# Side-chain replacements in an antibody Fv modelled against GINS protein PSF1

The starting design is a 230-residue antibody Fv modelled against a surface of helices and loops on the probable DNA replication complex GINS protein PSF1 (gins1) of Dictyostelium discoideum. All structures and outcomes described here are computed from predictions of the binding interface, and none is measured.

Target sequence: MFTKTAIELIKELRGTDSIPHYNDTSIKATIDEMIALYEDLIKTITEHKEQKKEPFYLQHAITFHNSINRDKRCILAYLNERLNRIKEYRWSSGQSLLPDQLKERLSQNEIQFFSEYDKILTEYNSKVGLDLTIDPQPPKELYIEVRVIKELGEVVLNSGCTVNLNLNTTHFLKRSDITNLVKNGSLEHII

Starting design: VH: QVQLVQSGAEVKKPGASVKVSCKAFGYTFTGYYMHWVRQAPGQGLEWVGWIYPNSGDTKYAQKFQGRVTMTRDTSISTAYMELSRLRSDDTAVYYCARQVSSFRNTGLYFDYWGQGTMVTVSS VL: DIQMTQSPSSVSASVGDRVTIACRASQDIGPLLNWYQQRPGKAPQLLIYKASRLQSGVPSRFSGSGSGTDFTLTINSLQPEDFATYYCQQYYSYPWTFGGGTKLEIK

Backbone model:
């Protein structure tokens, strides 16, 4: 079954840890799958050209093409979401320090990204004469930490994401996605 | 309801080993770092290290490196800390402590502690 | 290793008093500091995380402040249950380290 490793990368992120260890092994495996799928796609096209009568070559080619694109989108989503969480950490922490426990979860490129992002924020704050992160949260109310008070199970958010809201679990969710659930008492805002 | 229940007190001679257990209740054991912190009688708190039960990965304070081993059994939601080549200055209460499953605005802190296990090392 | 120095080592105070406990880190740790309370014979309990954030269920008479190297825990209007030992703890760098503790005693 194609794209299984790529889907597991996405599932890892949705497991609600602040940032899991960078999964270099699965990224490499997914890239290797994409290369193998590309080779199979080329073989399919080549065999059709030479035989001309192969009746199902389009179905095979479409399957390979869609699988490559799904792998690509999963990897890009994984990497981009990790970068977003790194940016959000810098913003919410209000300072340039990355604790050892979080730092060891990041790739070298991600550590470099944090450093460059920090330089950009520090330079901008210096030019405007104030620290835009002095309130230690991103523009207040974008994401909040909530505890599930009533068992809700699997819920599809307005963003299209699916989360499991099991009783007494805690989650960090976009406020706009869960406003009604907090208002009706199903979720409790944790400060 | 989250609860951490530790094994009973131990009396050991210098040079021996001790293995303390910490059984977790009321939460997904594999999703949270488990730390060990000790406190000598009348003294402050000292961090020993952590284990991440999902992977079995560990980190130890350098002071204990080579003498401490942290393990877990995920089938019974139990973490273990073994300290070898005991000396009299290892006499302390040993606590297990769960690290909060932090999200980006939450710090890294211990939200639940075991009751503590007294380990006495005397000749 | 980052050394955490608490002062004073002990304080005698009366119910209703205001108490301030100081904690100093040997290097800049930003706001990466927690405060714990330990009652006699009990395990520690979190009061403050990230230097100034009050844990759920902790009375509002507790507050924390500071960033960098100098931190304070303030208790407004002491209550009988507040007589305990207080520890600061940094989580910036391994090994995670605690202050020596401040024992708060009833006068």
């Amino acid at each position: 079954m194609f794209t299984k490793t790529a889907i597991e990368l996405i599932k890892e992120l949705r497991g609600t840890d602040s940032i899991p260890h960078y999964n270099d092994t699965s990224i490499k495996a997914t890239i290797d799958e994409m290369i193998a799928l590309y080779e199979d796609l080329i073989k399919t096209i080549t065999e059709h050209k030479e035989q001309k009568k192969e009746p199902f070559y389009l179905q095979h080619a479409i399957t390979f093409h869609n699988s490559i694109n799904r792998d690509k989108r999963c990897i890009l989503a994984y990497l981009n979401e990790r970068l977003n969480r790194i940016k959000e950490y810098r913003w919410s922490s209000g300072q340039s320090l990355l604790p050892d426990q979080l730092k060891e979860r990041l790739s070298q490129n991600e550590i470099q990204f944090f450093s460059e992002y920090d330089k950009i924020l520090t330079e901008y704050n210096s030019k405007v004469g104030l620290d835009l992160t002095i309130d230690p949260q991103p523009p207040k109310e974008l994401y909040i930490e909530v505890r599930v008070i009533k068992e809700l199970g699997e819920v599809v958010l307005n963003s299209g994401c699916t989360v499991n809201l099991n009783l007494n679990t805690t989650h960090f969710l976009k406020r706009s996605d869960i406003t009604n659930l907090v208002k009706n008492g199903s979720l409790e805002h944790i400060i | 309801q989250v609860q951490l229940v530790q094994s009973g007190a131990e009396v050991k001679k210098p040079g021996a080993s001790v293995k303390v257990s910490c059984k977790a209740f009321g939460y997904t054991f594999t999703g949270y770092y488990m730390h060990w912190v000790r406190q000598a009688p009348g003294q402050g708190l000292e961090w020993v290290g952590w284990i991440y039960p999902n992977s079995g990965d560990t980190k130890y304070a350098q002071k204990f490196q080579g003498r401490v081993t942290m393990t877990r059994d995920t089938s019974i939601s139990t973490a273990y800390m073994e300290l070898s080549r005991l000396r009299s200055d290892d006499t302390a209460v040993y606590y297990c402590a769960r690290q909060v499953s932090s999200f980006r605005n939450t710090g890294l802190y211990f939200d639940y502690w075991g009751q503590g296990t007294m380990v006495t090392v005397s000749s | 290793d980052i050394q955490m120095t608490q002062s004073p080592s002990s304080v005698s105070a009366s119910v209703g008093d205001r108490v301030t406990i100081a904690c100093r880190a040997s290097q800049d740790i930003g706001p990466l500091l927690n405060w714990y309370q330990q009652r006699p014979g009990k395990a520690p309990q979190l009061l403050i995380y990230k230097a100034s954030r009050l844990q759920s269920g902790v009375p509002s008479r507790f507050s924390g402040s500071g960033s960098g190297t100098d931190f304070t825990l303030t208790i407004n209007s002491l209550q009988p249950e507040d007589f305990a030992t207080y520890y600061c703890q940094q989580y910036y760098s391994y090994p995670w380290t605690f202050g020596g503790g401040t024992k708060l005693e009833i006068k």

Residues are numbered sequentially along each chain, without an antibody numbering scheme. The light chain lies along the target stretch from Ser92 to Glu104. In CDR-L3, light Tyr92 covers target Leu97, Leu98 and Pro99, while light Tyr94 and Trp96 rest against target Gln101. Heavy Tyr33 and Gln99 also meet that glutamine. Salt bridges join heavy Lys59 to target Glu104 and heavy Arg104 to target Glu88.

Each variant is compared with its parent, the best design up to that point.

## CDR-H3 and the contacts around target Asp100 and Glu104

Judged against the parent, heavy F103W with light Y94S confers essentially no change in predicted binding. In CDR-H3, heavy Phe103 only grazes target Ser18, whereas tryptophan lies against target Ser18, Ile19, Arg85, Tyr89 and Leu102. In CDR-L3, serine gives up the tyrosine's packing and its hydrogen bonds to target Asp100 and Glu104. Heavy Arg104 also loses its salt bridge. Gains and losses may cancel, and neither replacement is kept.

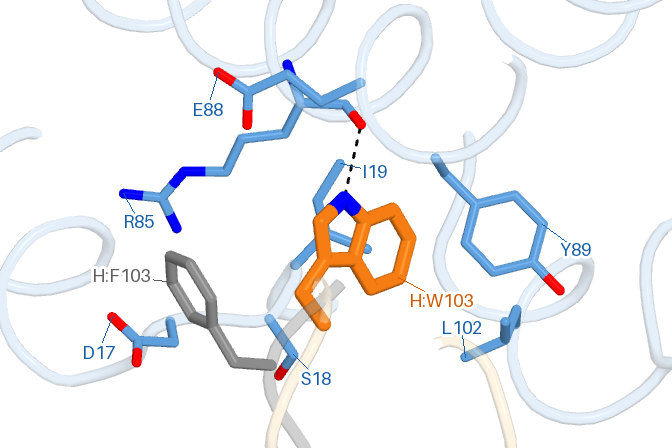
Heavy F103W is shown near target Ser18, Ile19, Arg85 and Tyr89, with the old side chain gray, the new one orange and target residues blue. These views use one predicted model apiece and draw its polar contacts as dashes; only those that persist from model to model count as bonds in the text.

Heavy K59D with light G30N is expected to weaken binding greatly. In the parent, heavy Lys59 of CDR-H2 pairs with target Glu104, and light Gly30 of CDR-L1 just reaches target Leu97. The variant cannot be placed reliably on the target, so its contacts are unknown. Aspartate could repel the glutamate, and asparagine may fit poorly where glycine sits, but these effects cannot be separated. The parent stays.

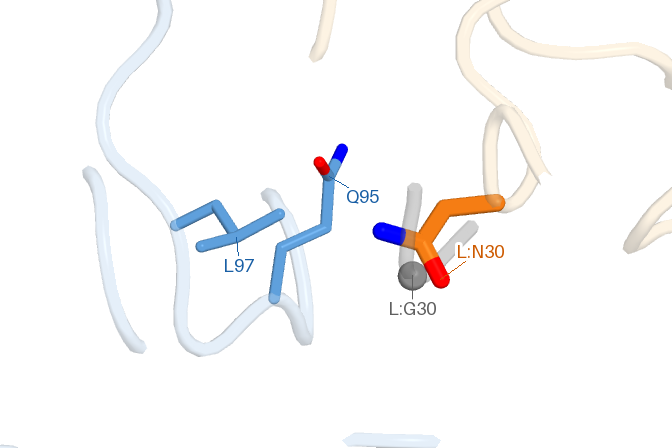
Light G30N is shown with target Gln95 and Leu97.

Heavy F103Y, heavy T106A and light S93K together render the Fv a more potent binder in the prediction. Where phenylalanine makes marginal contact, heavy Tyr103 packs against target Asp17, Ser18, Ile19, Arg85 and Glu88, and its backbone hydrogen-bonds to target Asp17 and Ser92. Heavy Thr106 has no steady partner, but the smaller alanine settles against the target helix at Tyr89, Ser92 and Ser93. Light Lys93 turns a hydrogen bond with target Asp100 into a salt bridge.

A closer CDR-H3 fit and the new charge pair plausibly outweigh the loss of the heavy Arg104 salt bridge, although no single replacement can take the credit. All three are carried forward.

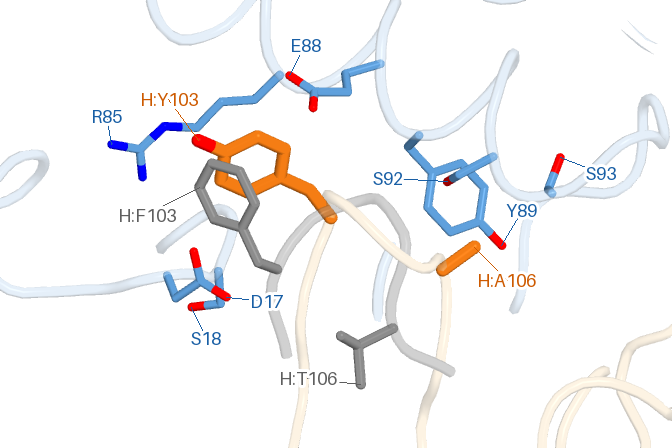
Heavy F103Y and T106A are shown near target Asp17, Arg85, Tyr89 and Ser92, with the parent laid onto the new pose.

## The surface between target Tyr89 and Arg105

Heavy S101Y with light Y94N is predicted to impair binding. Heavy Ser101 in CDR-H3 has little contact, and tyrosine there reaches target Ser18, Ile19, Tyr89, Leu102 and Arg105. Light Asn94 keeps the hydrogen bonds to target Asp100 and Glu104 but loses the ring's packing, while heavy Tyr33 trades contacts with target Gln101 and Arg105 for target His21. The added bulk apparently does not make up for these losses, and the pair is dropped.

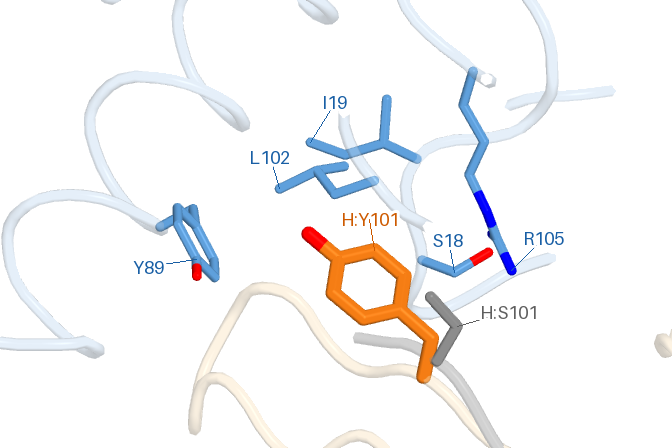
Heavy S101Y is shown near target Ser18, Tyr89, Leu102 and Arg105, with the parent laid onto the new pose.

Relative to the parent, heavy Y33Q confers no appreciable change in modelled binding. This CDR-H1 tyrosine rests against target Gln101 and Arg105 and hydrogen-bonds to the arginine. Glutamine keeps only the hydrogen bond. The ring may be dispensable, or changes elsewhere, including a salt bridge from light Arg53 to target Glu145, may compensate. Tyrosine is retained.

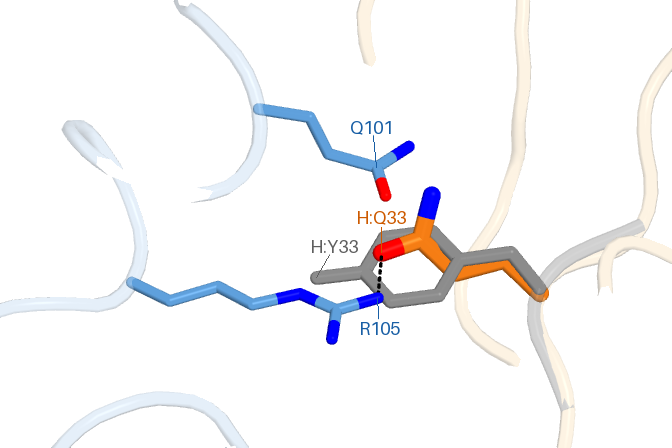
Heavy Y33Q is shown beside target Gln101 and Arg105, with the parent laid onto the new pose.

Heavy S101D with light L32Y is expected to improve binding. Aspartate converts a glancing contact with target Arg105 into a salt bridge. In CDR-L1, light Leu32 packs only against target Pro99, whereas tyrosine also covers target Tyr89, Ser93 and Leu97 and hydrogen-bonds to the Leu97 backbone. An acid seems well matched to the arginine, as does a ring with a polar tip to this largely hydrophobic patch. Both replacements enter the parent, with their separate contributions unresolved.

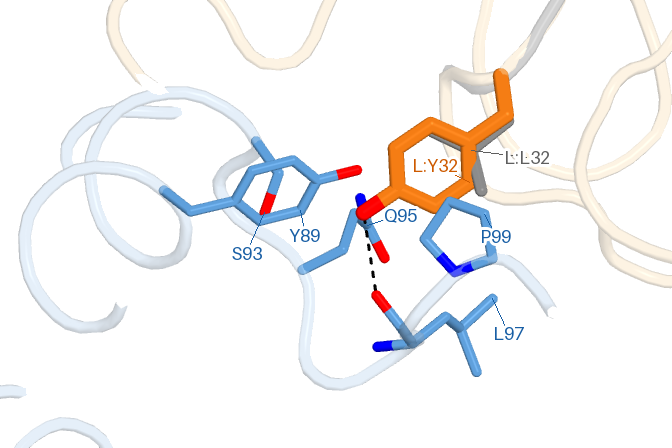
Light L32Y is shown near target Tyr89, Ser93, Leu97 and Pro99, with the parent laid onto the new pose.

## CDR-L1 and the adjoining side of CDR-H3

Light G30I renders the Fv far less potent at binding the target, according to the model. Glycine only brushes target Gln95 and Leu97, yet with isoleucine no dependable binding orientation emerges. The parent's contacts do not explain so large an effect. Glycine may permit a backbone shape or a close approach that a branched side chain prevents, and it stays in place.

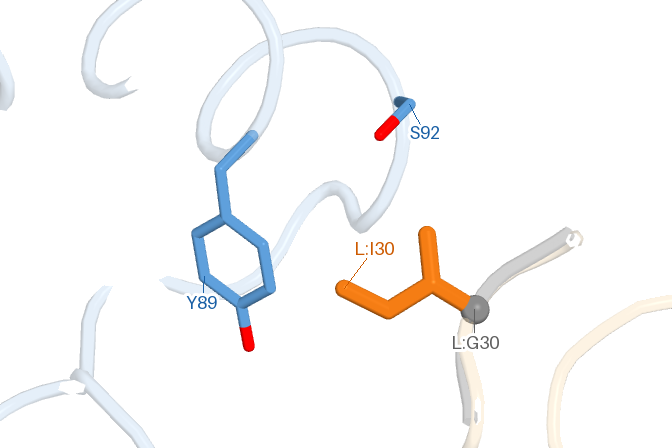
Light G30I is drawn with target Tyr89 and Ser92, with the parent laid onto the new pose.

Heavy A106Y with light Y32L is predicted to impair binding severely. The placement of this variant is also too uncertain to assign contacts. Reverting light Tyr32 removes a ring that spans target Tyr89 and Pro99, but earlier parents sit on the target with leucine there. The likelier cause is therefore heavy Tyr106, which may not fit where alanine lies against the target helix. Neither replacement is kept.

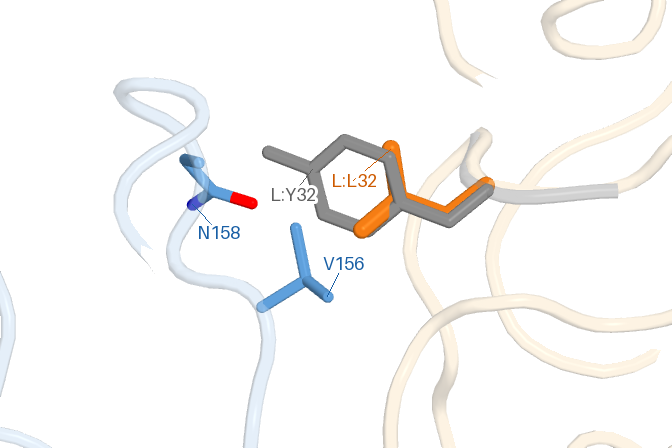
Light Y32L is drawn with target Val156 and Asn158, with the parent laid onto the new pose.

Compared with the parent, heavy L108M confers about the same predicted binding. This CDR-H3 leucine scarcely reaches target Gln101, while the more flexible methionine packs against target Pro99, Gln101 and Leu102. However, heavy Tyr103 loses its packing against target Ser18, and heavy Ala106 against target Ser92, which may offset the gain. The parent is unchanged.

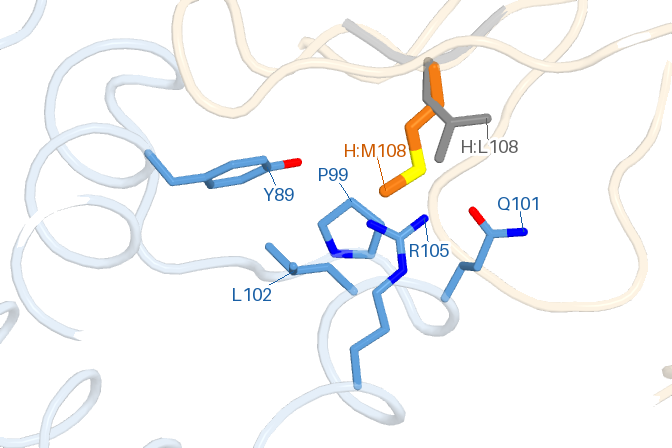
Heavy L108M is shown near target Pro99, Gln101 and Leu102, with the parent laid onto the new pose.

Heavy L108T with light G30Y is expected to weaken binding. The Fv adopts a different pose, in which heavy Thr108 meets target Thr16 and Asp17 instead of Gln101. Light Tyr30 lies against target Tyr89 and Leu102, in place of glycine's faint contacts with target Gln95 and Leu97. These new contacts seem to belong to a poorer overall arrangement, consistent with a need for glycine at light position 30. The pair is set aside.

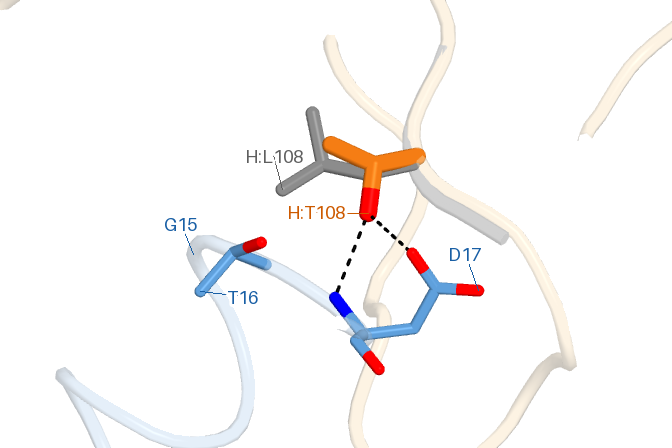
Heavy L108T is shown near target Gly15, Thr16 and Asp17, with the parent laid onto the new pose.

Heavy N105W with light Y32I renders the Fv less potent in predicted binding. Heavy Asn105 in CDR-H3 skims target Ser92, whereas tryptophan reaches target Gln137, Pro138, Pro139 and Leu142 in a shifted pose. Light Ile32 retains packing against target Leu97 and Pro99 but loses the tyrosine's other contacts, and heavy Tyr103 loses its backbone bond to target Asp17. The new patch may be gained at the expense of the central fit. The parent stays.

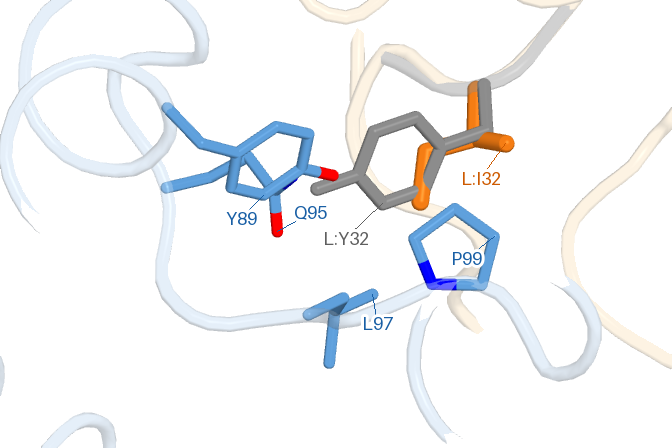
Light Y32I is shown near target Tyr89, Leu97 and Pro99, with the parent laid onto the new pose.

## The side chains around target Tyr89

Heavy L108F with light P31N is predicted to improve binding slightly. Phenylalanine replaces leucine's marginal contact with packing against target Tyr89 and Pro99, two rings that offer a suitable surface for an aromatic side chain. In CDR-L1, light Asn31 keeps proline's contact with target Gln95 and adds a hydrogen bond to the backbone of target Ser93. Neighbouring light Tyr32 leaves that serine but gains a hydrogen bond to target Tyr89. Either replacement could supply the small benefit, and both are carried forward.

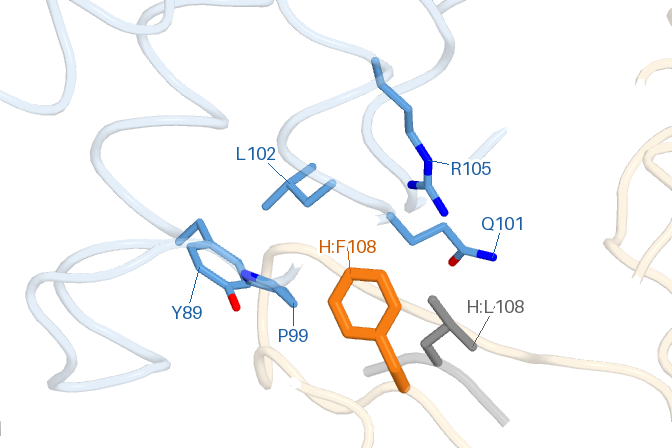
Heavy L108F is shown with target Tyr89, Pro99, Gln101 and Leu102.

Judged against this parent, heavy N105I with light Y32V confers no clear change in computed binding. Isoleucine, like asparagine, only skims target Ser92. Valine loses the tyrosine's hydrogen bonds and broad packing, leaving faint contact with target Gln95 and Pro99. The contacts do not readily explain this tolerance, although new hydrogen bonds from heavy Ser102 and Arg104 may help. Neither replacement is adopted.

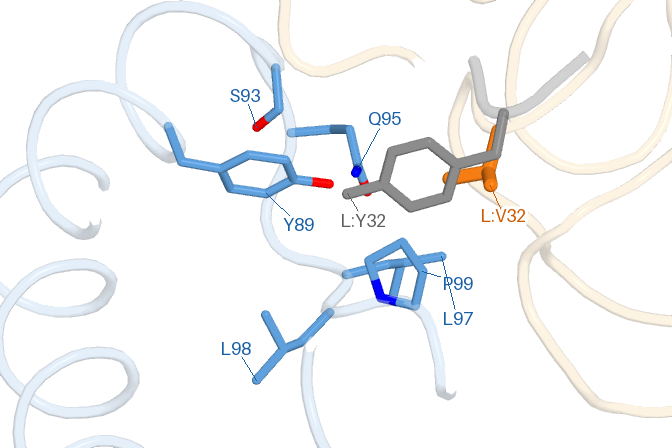
Light Y32V is shown with target Tyr89, Gln95, Leu97 and Pro99.

Heavy Y103W with heavy F108Y is expected to weaken binding. Tryptophan keeps broad packing and adds a hydrogen bond to target Glu88, but the backbone bond to target Asp17 disappears. Heavy Tyr108 holds target Tyr89 but loses Pro99, and light Trp96 comes away from target Gln101. One or both larger rings may disturb the surrounding fit, and the parent is retained.

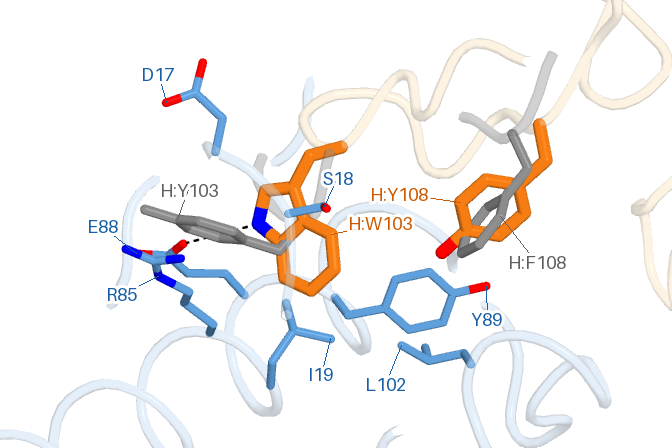
Heavy Y103W and F108Y are shown with target Asp17, Arg85, Glu88 and Tyr89.

## The interface as a whole

The best design carries heavy S101D, F103Y, T106A and L108F with light P31N, L32Y and S93K. Its predicted binding is far better than that of the starting design, and its interface is modelled with confidence.

Final design: VH: QVQLVQSGAEVKKPGASVKVSCKAFGYTFTGYYMHWVRQAPGQGLEWVGWIYPNSGDTKYAQKFQGRVTMTRDTSISTAYMELSRLRSDDTAVYYCARQVDSYRNAGFYFDYWGQGTMVTVSS VL: DIQMTQSPSSVSASVGDRVTIACRASQDIGNYLNWYQQRPGKAPQLLIYKASRLQSGVPSRFSGSGSGTDFTLTINSLQPEDFATYYCQQYYKYPWTFGGGTKLEIK

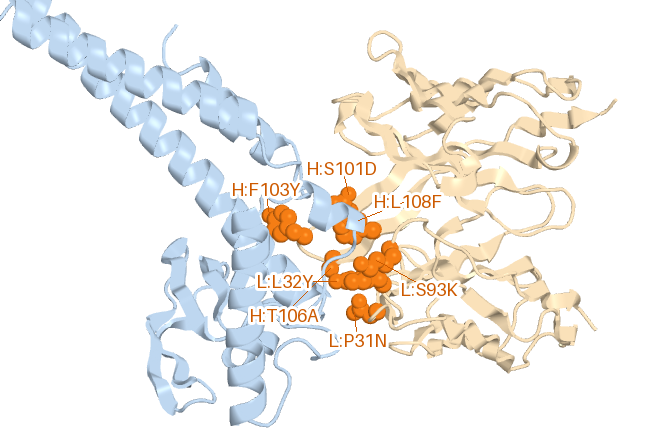
The whole final complex is shown with the target pale blue, the Fv pale orange and the side chains that differ from the start as orange spheres.

The predictions favor a binder that joins the target loop around Asp17 to the surface from Arg85 to Arg105 and complements its charges. Heavy Asp101 faces target Arg105, while heavy Lys59, heavy Arg104 and light Lys93 face target Glu104, Glu88 and Asp100, respectively. In CDR-H3, the favored combination is tyrosine at heavy 103 to span loop and helix, a small residue at heavy 106, and phenylalanine at heavy 108. Light Tyr92, Tyr94 and Trp96 provide aromatic packing, and light Asn31 and Tyr32 add hydrogen bonds, although valine at light 32 is tolerated in one pairing. Most of these preferences rest on combined replacements.

The clearest thing to avoid is replacing light Gly30, since predicted binding falls in every variant that does so. Variants with an acid at heavy 59, or a large ring at heavy 101, 105 or 106, also fare worse, though each carries a second replacement. Overall, the predictions favor added contacts that preserve the pose and the CDR-L3 packing.